Mutating a nanobody against a bacterial DUF4286 family protein

Target, the DUF4286 family protein: MSDLPEHMLIVTARVDPSVESEWNHWYDAVHLPEILDCPGFLDARRYVTAFDGQREYVTVYRLASPTALDGEIFNARRGWYQFAAHVTATVRAFTALKMETGS

Starting nanobody: QVQLVESGGGLVQAGGSLRLSCAASGATFSIYIMTWFRQAPGKEREFVAAVFLSDGVTTYLPSVKGRFTISRDNAKNTVYLQMSSLKPEDTAVYYCGGIDAKSYGYRRRFKYWGQGTQVTVSS

Computed backbone of the complex, before any changes:
């Protein structure tokens, strides 16, 4: 991403170690591209951290507007498919915070 | 910058075989994932198969798993799709795409779609 997003969808996930490699390959090769083809999805990046010995993954999608989440194509493609029993995730949209200046 | 050139399509009877080729070239070349997609008339583009350059792992659309094999020749920067047991529903234009490892994020990074190669499977 060249700039920080005005609107974004954040997906956090933990995945069972037994399928983690397969899940990551599927996510990168299949799922992420299919979501990025949905109307209103502009780009994305995946992140990982190890905290307390466990990996947590974050996907940040840049959205054109929050209405991207209402589209039929996106709602047909979302989800973890064959990995559903092995993934714990949260999905939440955010809009850039606009702070008043105290001028 | 990467250029992708697909070849090997054609007309084949149901149950037959074809091998598609995707040759990659360019001034700077670093591909993370090489991917085949297909698009039939009136349908959305559909993922078919991918191979990861880092570990050689392959991923397939379930309906082609066991019938199609993706492979690569790193020395030639070429990826192949061996298709066997072809069915009329495999009829489509097949496109090669790639995700560039030099980018840190996932964008619409299939920048280079050749003209595609037509595969037609007659019943």
């Amino acid at each position: 991403m060249s700039d920080l997003p005005e609107h974004m969808l954040i997906v956090t996930a933990r995945v069972d170690p037994s399928v983690e490699s397969e899940w990551n390959h599927w996510y990168d090769a299949v799922h992420l591209p299919e979501i990025l083809d949905c109307p209103g999805f502009l780009d994305a990046r995946r992140y990982v951290t190890a905290f307390d010995g466990q990996r947590e993954y974050v996907t940040v999608y840049r959205l054109a507007s929050p209405t991207a989440l209402d589209g039929e194509i996106f709602n047909a493609r979302r989800g973890w498919y064959q990995f559903a029993a092995h993934v714990t995730a949260t999905v939440r949209a955010f809009t850039a915070l606009k702070m008043e200046t105290g001028s | 910058q990467v250029q992708l050139v697909e070849s090997g399509g054609g007309l084949v009877q149901a149950g037959g075989s074809l091998r598609l080729s995707c040759a990659a070239s360019g001034a700077t070349f670093s591909i993370y994932i090489m991917t085949w997609f297909r698009q039939a008339p009136g349908k959305e583009r559909e993922f078919v198969a991918a191979v990861f350059l880092s570990d050689g792992v392959t991923t397939y659309l379930p309906s082609v798993k066991g019938r199609f094999t993706i492979s690569r020749d790193n020395a030639k920067n070429t990826v192949y799709l061996q298709m066997s047991s072809l069915k009329p529903e495999d009829t489509a234009v097949y496109y090669c795409g790639g995700i560039d490892a030099k980018s840190y994020g996932y964008r619409r990074r299939f920048k280079y779609w050749g003209q595609g190669t037509q595969v037609t499977v007659s019943s």

The starting nanobody sat against a helical stretch of the target, from His25 to Pro33, and reached a nearby strand around Asp43. Both chains are numbered sequentially, without an antibody numbering scheme. All structures and binding effects here were predicted by computation, and none was measured. Each mutant was built from and compared with the parent sequence, meaning the best design up to that point.

Mutant 1. Per the model, D55H moved binding downward from the parent sequence. Asp55, in the binder's CDR2, had hydrogen-bonded to target His25, and its carboxylate was probably a better partner for that ring than a second histidine. The mutant could not be placed reliably, so its contacts were unknown.

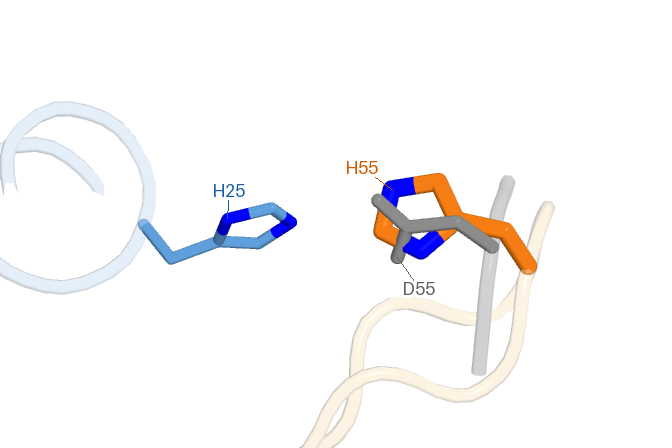
D55H beside target His25, with the old side chain gray, the new one orange and the target blue. Only one of the repeated predictions is pictured each time, with dashes for its possible hydrogen bonds; a bond that most other predictions lack is treated as absent in the text.

Mutant 2. D55N/T59Y/Y104H was expected to come out behind the parent sequence if tested. Besides the Asp55 bond, binder Thr59 had grazed target His25 and Val30, and binder Tyr104 had made a backbone hydrogen bond to target Arg45. No dependable complex emerged, and no single mutation could be blamed.

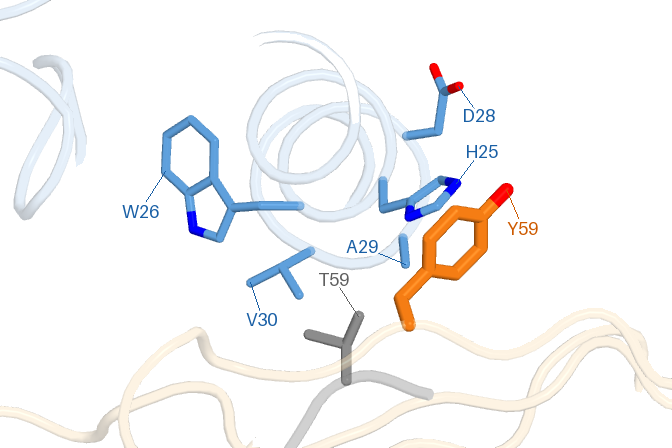
T59Y with target His25, Trp26, Asp28, Ala29 and Val30.

Mutant 3. Y106M was predicted to outperform the parent sequence and was carried forward. In CDR3, Tyr106 had brushed target residues on both helix and strand, whereas Met106 only skimmed Leu36. The nanobody shifted: its Arg107 lost a salt bridge and packing with target Asp43, while its Tyr104 hydrogen-bonded to target Asp28 and settled against Asp28 and Leu32. Removing one ring may have let the other seat better.

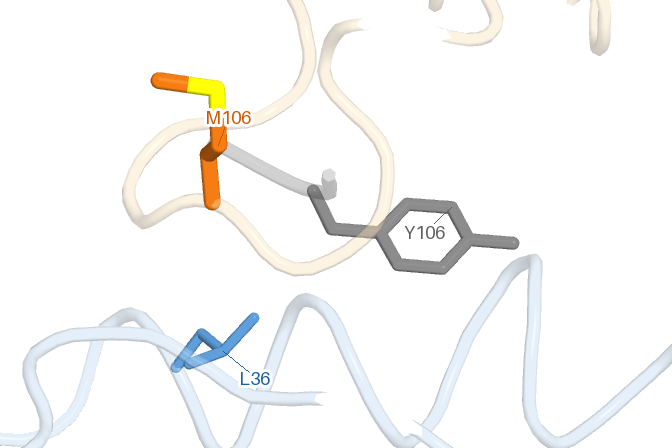
Y106M with target Leu36.

Mutant 4. Modelled binding fell steeply after I33Y/D55N/V57S. In the parent sequence, Ile33 had rested on target Asp28 and Ala29, while Asp55 and Val57 engaged target His25. Crowding by the larger tyrosine was one possible cause, but the mutations came together and gave no trustworthy structure to inspect.

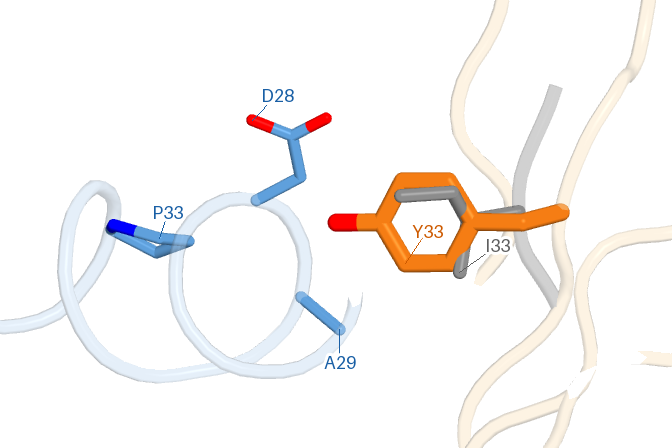
I33Y with target Asp28, Ala29 and Pro33.

Mutant 5. In a test, F52I would be expected to finish far behind the parent sequence. Phe52, in CDR2, had lain across target His25, Asp28 and Ala29, and the mutant found no convincing placement. Isoleucine is also hydrophobic, which suggested that the ring's flat shape and reach mattered.

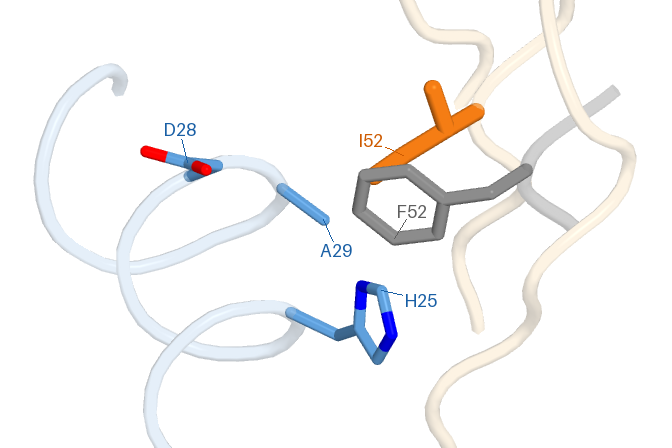
F52I with target His25, Asp28 and Ala29.

Mutant 6. Against Y32F/F52V/Y104W, the parent sequence was predicted to be much the better binder. Binder Tyr32 had only grazed target Asp28, but Phe52 and Tyr104 had both sat closely against the helix. The new contacts could not be established. Loss of the Phe52 ring was a plausible contributor, given F52I.

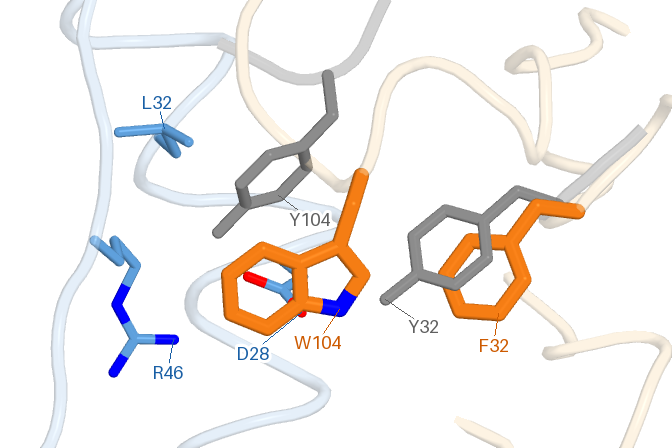
Y104W and Y32F with target Asp28, Leu32 and Arg46.

Mutant 7. According to the model, F52R sent binding far below that of the parent sequence. Arginine could in principle pair with target Asp28, yet no reliable complex appeared. A flexible, charged side chain seemed a poor substitute for a ring that also covered target His25 and Ala29.

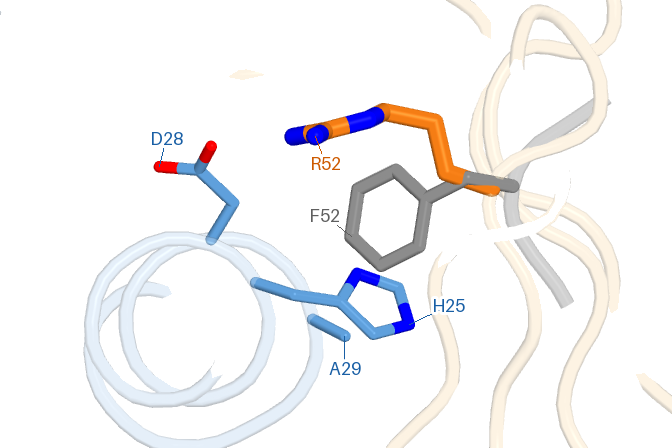
F52R with target His25, Asp28 and Ala29.

Mutant 8. M106T/R109I/F110Y was expected to come out ahead and became the parent sequence. In CDR3, Thr106 lightly touched target Leu36 and Asp43, while Ile109 and Tyr110 kept their predecessors' packing against target Pro33. Tyr110 added a hydrogen bond to the backbone of target Ala29, presumably through its new hydroxyl, and binder Arg107 gained packing with target Phe41 and Leu42. The credit belonged to the set as a whole.

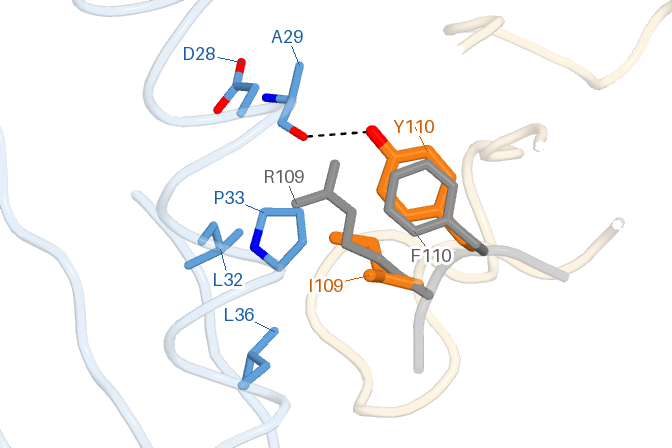
R109I and F110Y with target Asp28, Ala29, Leu32, Pro33 and Leu36.

Mutant 9. R108P left the parent sequence as by far the better predicted binder. Binder Arg108 had made no lasting contact with the target, and the mutant's placement was uncertain, so contacts did not explain the drop. Proline restricts the backbone, which may have disturbed CDR3 in this particular sequence.

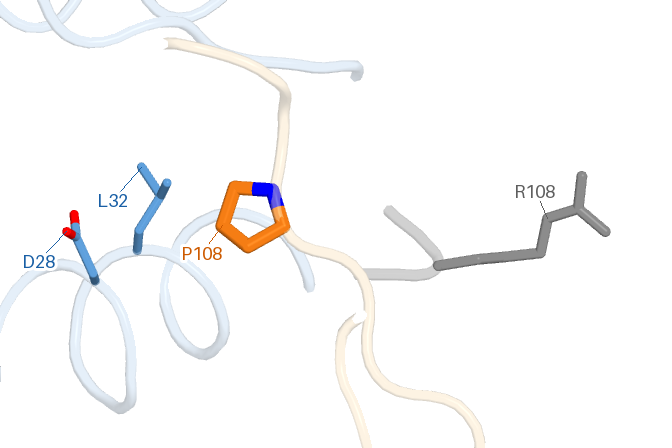
R108P with target Asp28 and Leu32.

Mutant 10. Computed binding moved upward with V57G, and the mutation was kept. Binder Val57 had leaned on target His25, which Gly57 scarcely reached, and binder Thr59 now packed there instead. The salt bridge from binder Glu44 to target Arg77 was lost. Removing the side chain perhaps let CDR2 settle more comfortably around the histidine.

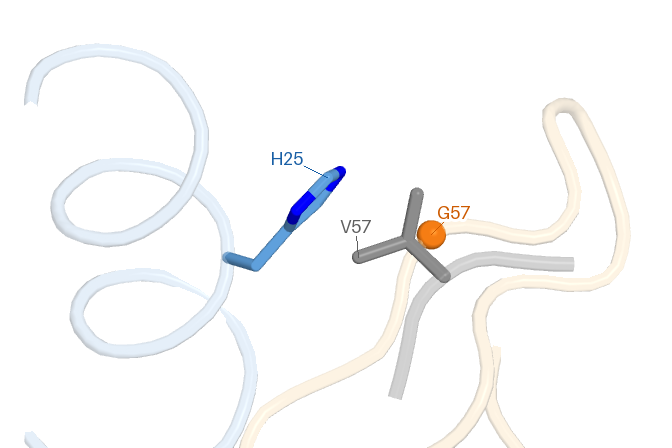
V57G with target His25.

Mutant 11. If tested, G105R/R107L would be expected to trail the parent sequence by a wide margin. Binder Gly105 had formed a backbone-to-backbone hydrogen bond with target Ala44, whereas Arg105 merely brushed target Arg45. Binder Arg107 had hydrogen-bonded to the backbone of target Leu36, Cys38 and Phe41. Leucine, with no side-chain donors, kept only the packing against target Leu42. These losses probably outweighed a new contact between binder Ile109 and target Leu36.

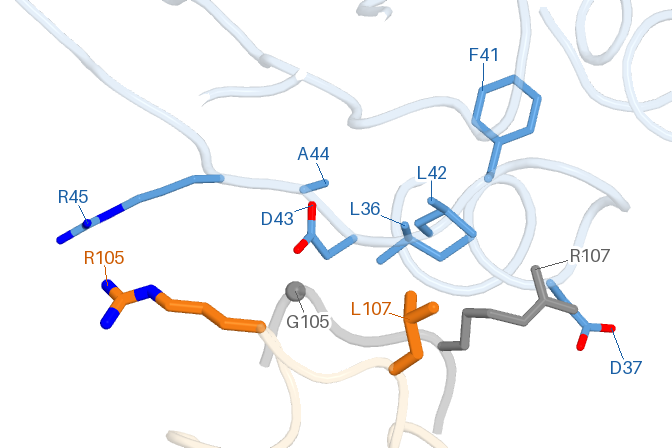
R107L and G105R with target Leu36, Asp37 and Phe41 through Arg45.

Mutant 12. With G57I/A101E/Y104W, the parent sequence remained the better binder in the prediction. Binder Ile57 pressed against target His25, and position 101 still made no steady contact. Binder Trp104 bonded to the backbone of target Asp28 and lay against Asp28, Leu32 and Arg46. The binder's Glu44 salt bridge returned, but its Ile33 and Thr59 lost packing with target Asp28 and His25, respectively. The larger side chains may have gained contacts at their neighbors' expense.

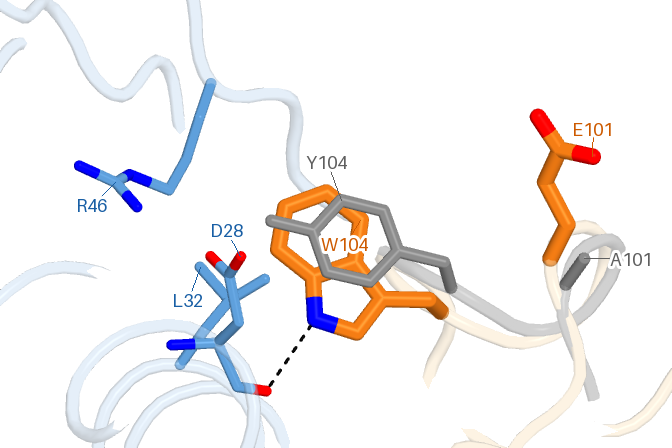
Y104W and A101E with target Asp28, Leu32 and Arg46.

Mutant 13. Per the model, F52M lowered binding relative to the parent sequence. Methionine still covered target His25 and Ala29 but no longer Asp28, and binder Asp55 lost its hydrogen bond to His25. A long, flexible hydrophobic chain apparently replaced the ring only in part.

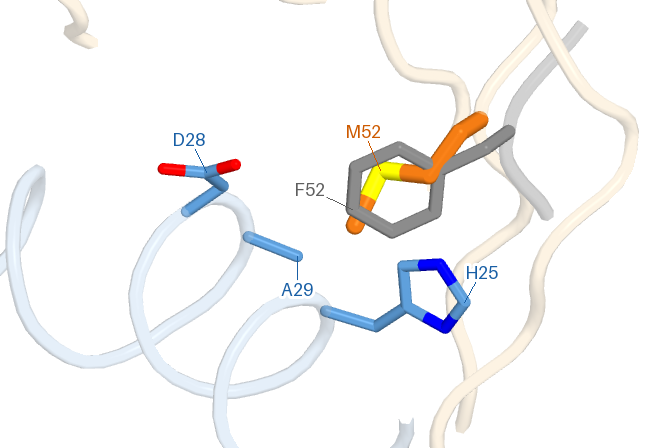
F52M with target His25, Asp28 and Ala29.

Mutant 14. M34V/R108P was expected to finish ahead of the parent sequence and replaced it. Neither position touched the target steadily, before or after. Elsewhere, binder Tyr32 gained a hydrogen bond to target Asp28, and binder Tyr104 switched its bond to that residue's backbone. Binder Arg107 gained packing with target Leu36 while losing its Cys38 bond and Phe41 packing. The effect was probably indirect, through loop shape. Since R108P alone had fared badly, Val34 or the intervening Gly57 may have changed how the proline was tolerated.

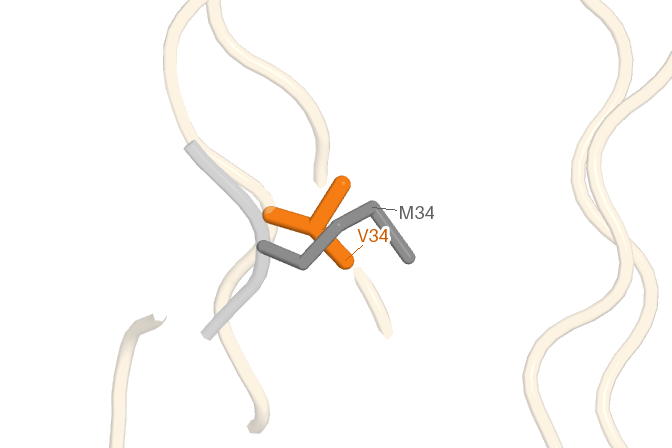
M34V, with no target residue near enough to draw.

Mutant 15. T106Y was predicted to be outperformed by the parent sequence. Binder Thr106 had only skimmed target Leu36 and Asp43, whereas tyrosine bonded to and rested against target Arg45. Despite other gains, binder Tyr32 lost its bond to target Asp28, and binder Tyr104 came off target Leu32. As with the starting tyrosine, a ring at 106 seemed to hinder the fit of Tyr104 on the helix.

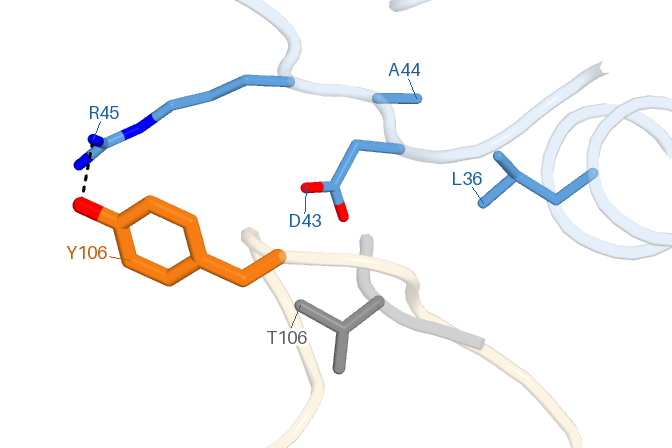
T106Y with target Leu36, Asp43, Ala44 and Arg45.

Mutant 16. Modelled binding after G105L/Y110M dropped below that of the parent sequence. Binder Leu105 kept the backbone bond with target Ala44 and added packing against Leu32, but binder Met110 lost the tyrosine's hold on target Ala29 and Pro33. Binder Tyr104 also left target Asp28 and Leu32 for Arg45. Reduced contact with the helix was the likely cost, though either mutation could have been responsible.

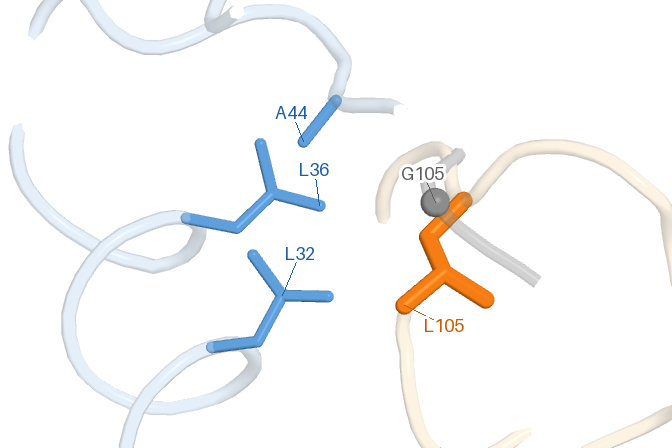
G105L with target Leu32, Leu36 and Ala44.

The best design was mutant 14, which differed from the start by M34V/V57G/Y106T/R108P/R109I/F110Y. It was predicted to bind far better than the starting nanobody, with a confidently modelled interface.

Final sequence: QVQLVESGGGLVQAGGSLRLSCAASGATFSIYIVTWFRQAPGKEREFVAAVFLSDGGTTYLPSVKGRFTISRDNAKNTVYLQMSSLKPEDTAVYYCGGIDAKSYGTRPIYKYWGQGTQVTVSS

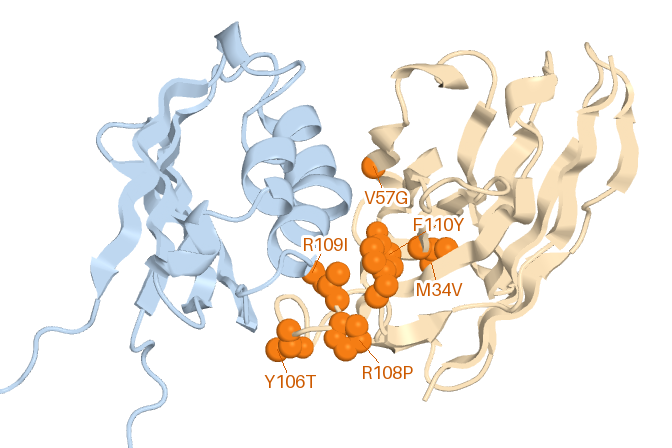
The final complex, with the target pale blue, the binder pale orange and the mutated side chains as orange spheres.

The predictions favored a binder that covered the target's helical face with aromatic rings: Phe52 over His25, Asp28 and Ala29, Tyr104 over Asp28 and Leu32, and Tyr110 on Pro33 with a bond to the Ala29 backbone. The binder's hydrophobic Ile33, Phe47 and Ile109 extended that cover, while its polar Asp55 and Tyr32 bonded to target His25 and Asp28, respectively. Toward the strand, the favored design paired its Gly105 backbone with target Ala44 and used Arg107 to donate hydrogen bonds to the target backbone and form a salt bridge with Asp37.

Small residues suited binder positions 57 and 106, and Pro108 was favored only alongside Val34 and Gly57. The predictions argued against replacing Phe52 with a nonaromatic residue, putting histidine at 55 or tyrosine at 106, or accepting combinations that removed Arg107 or Tyr110. New contacts with target Arg45 or Arg46 did not appear to repay a looser fit on the helix.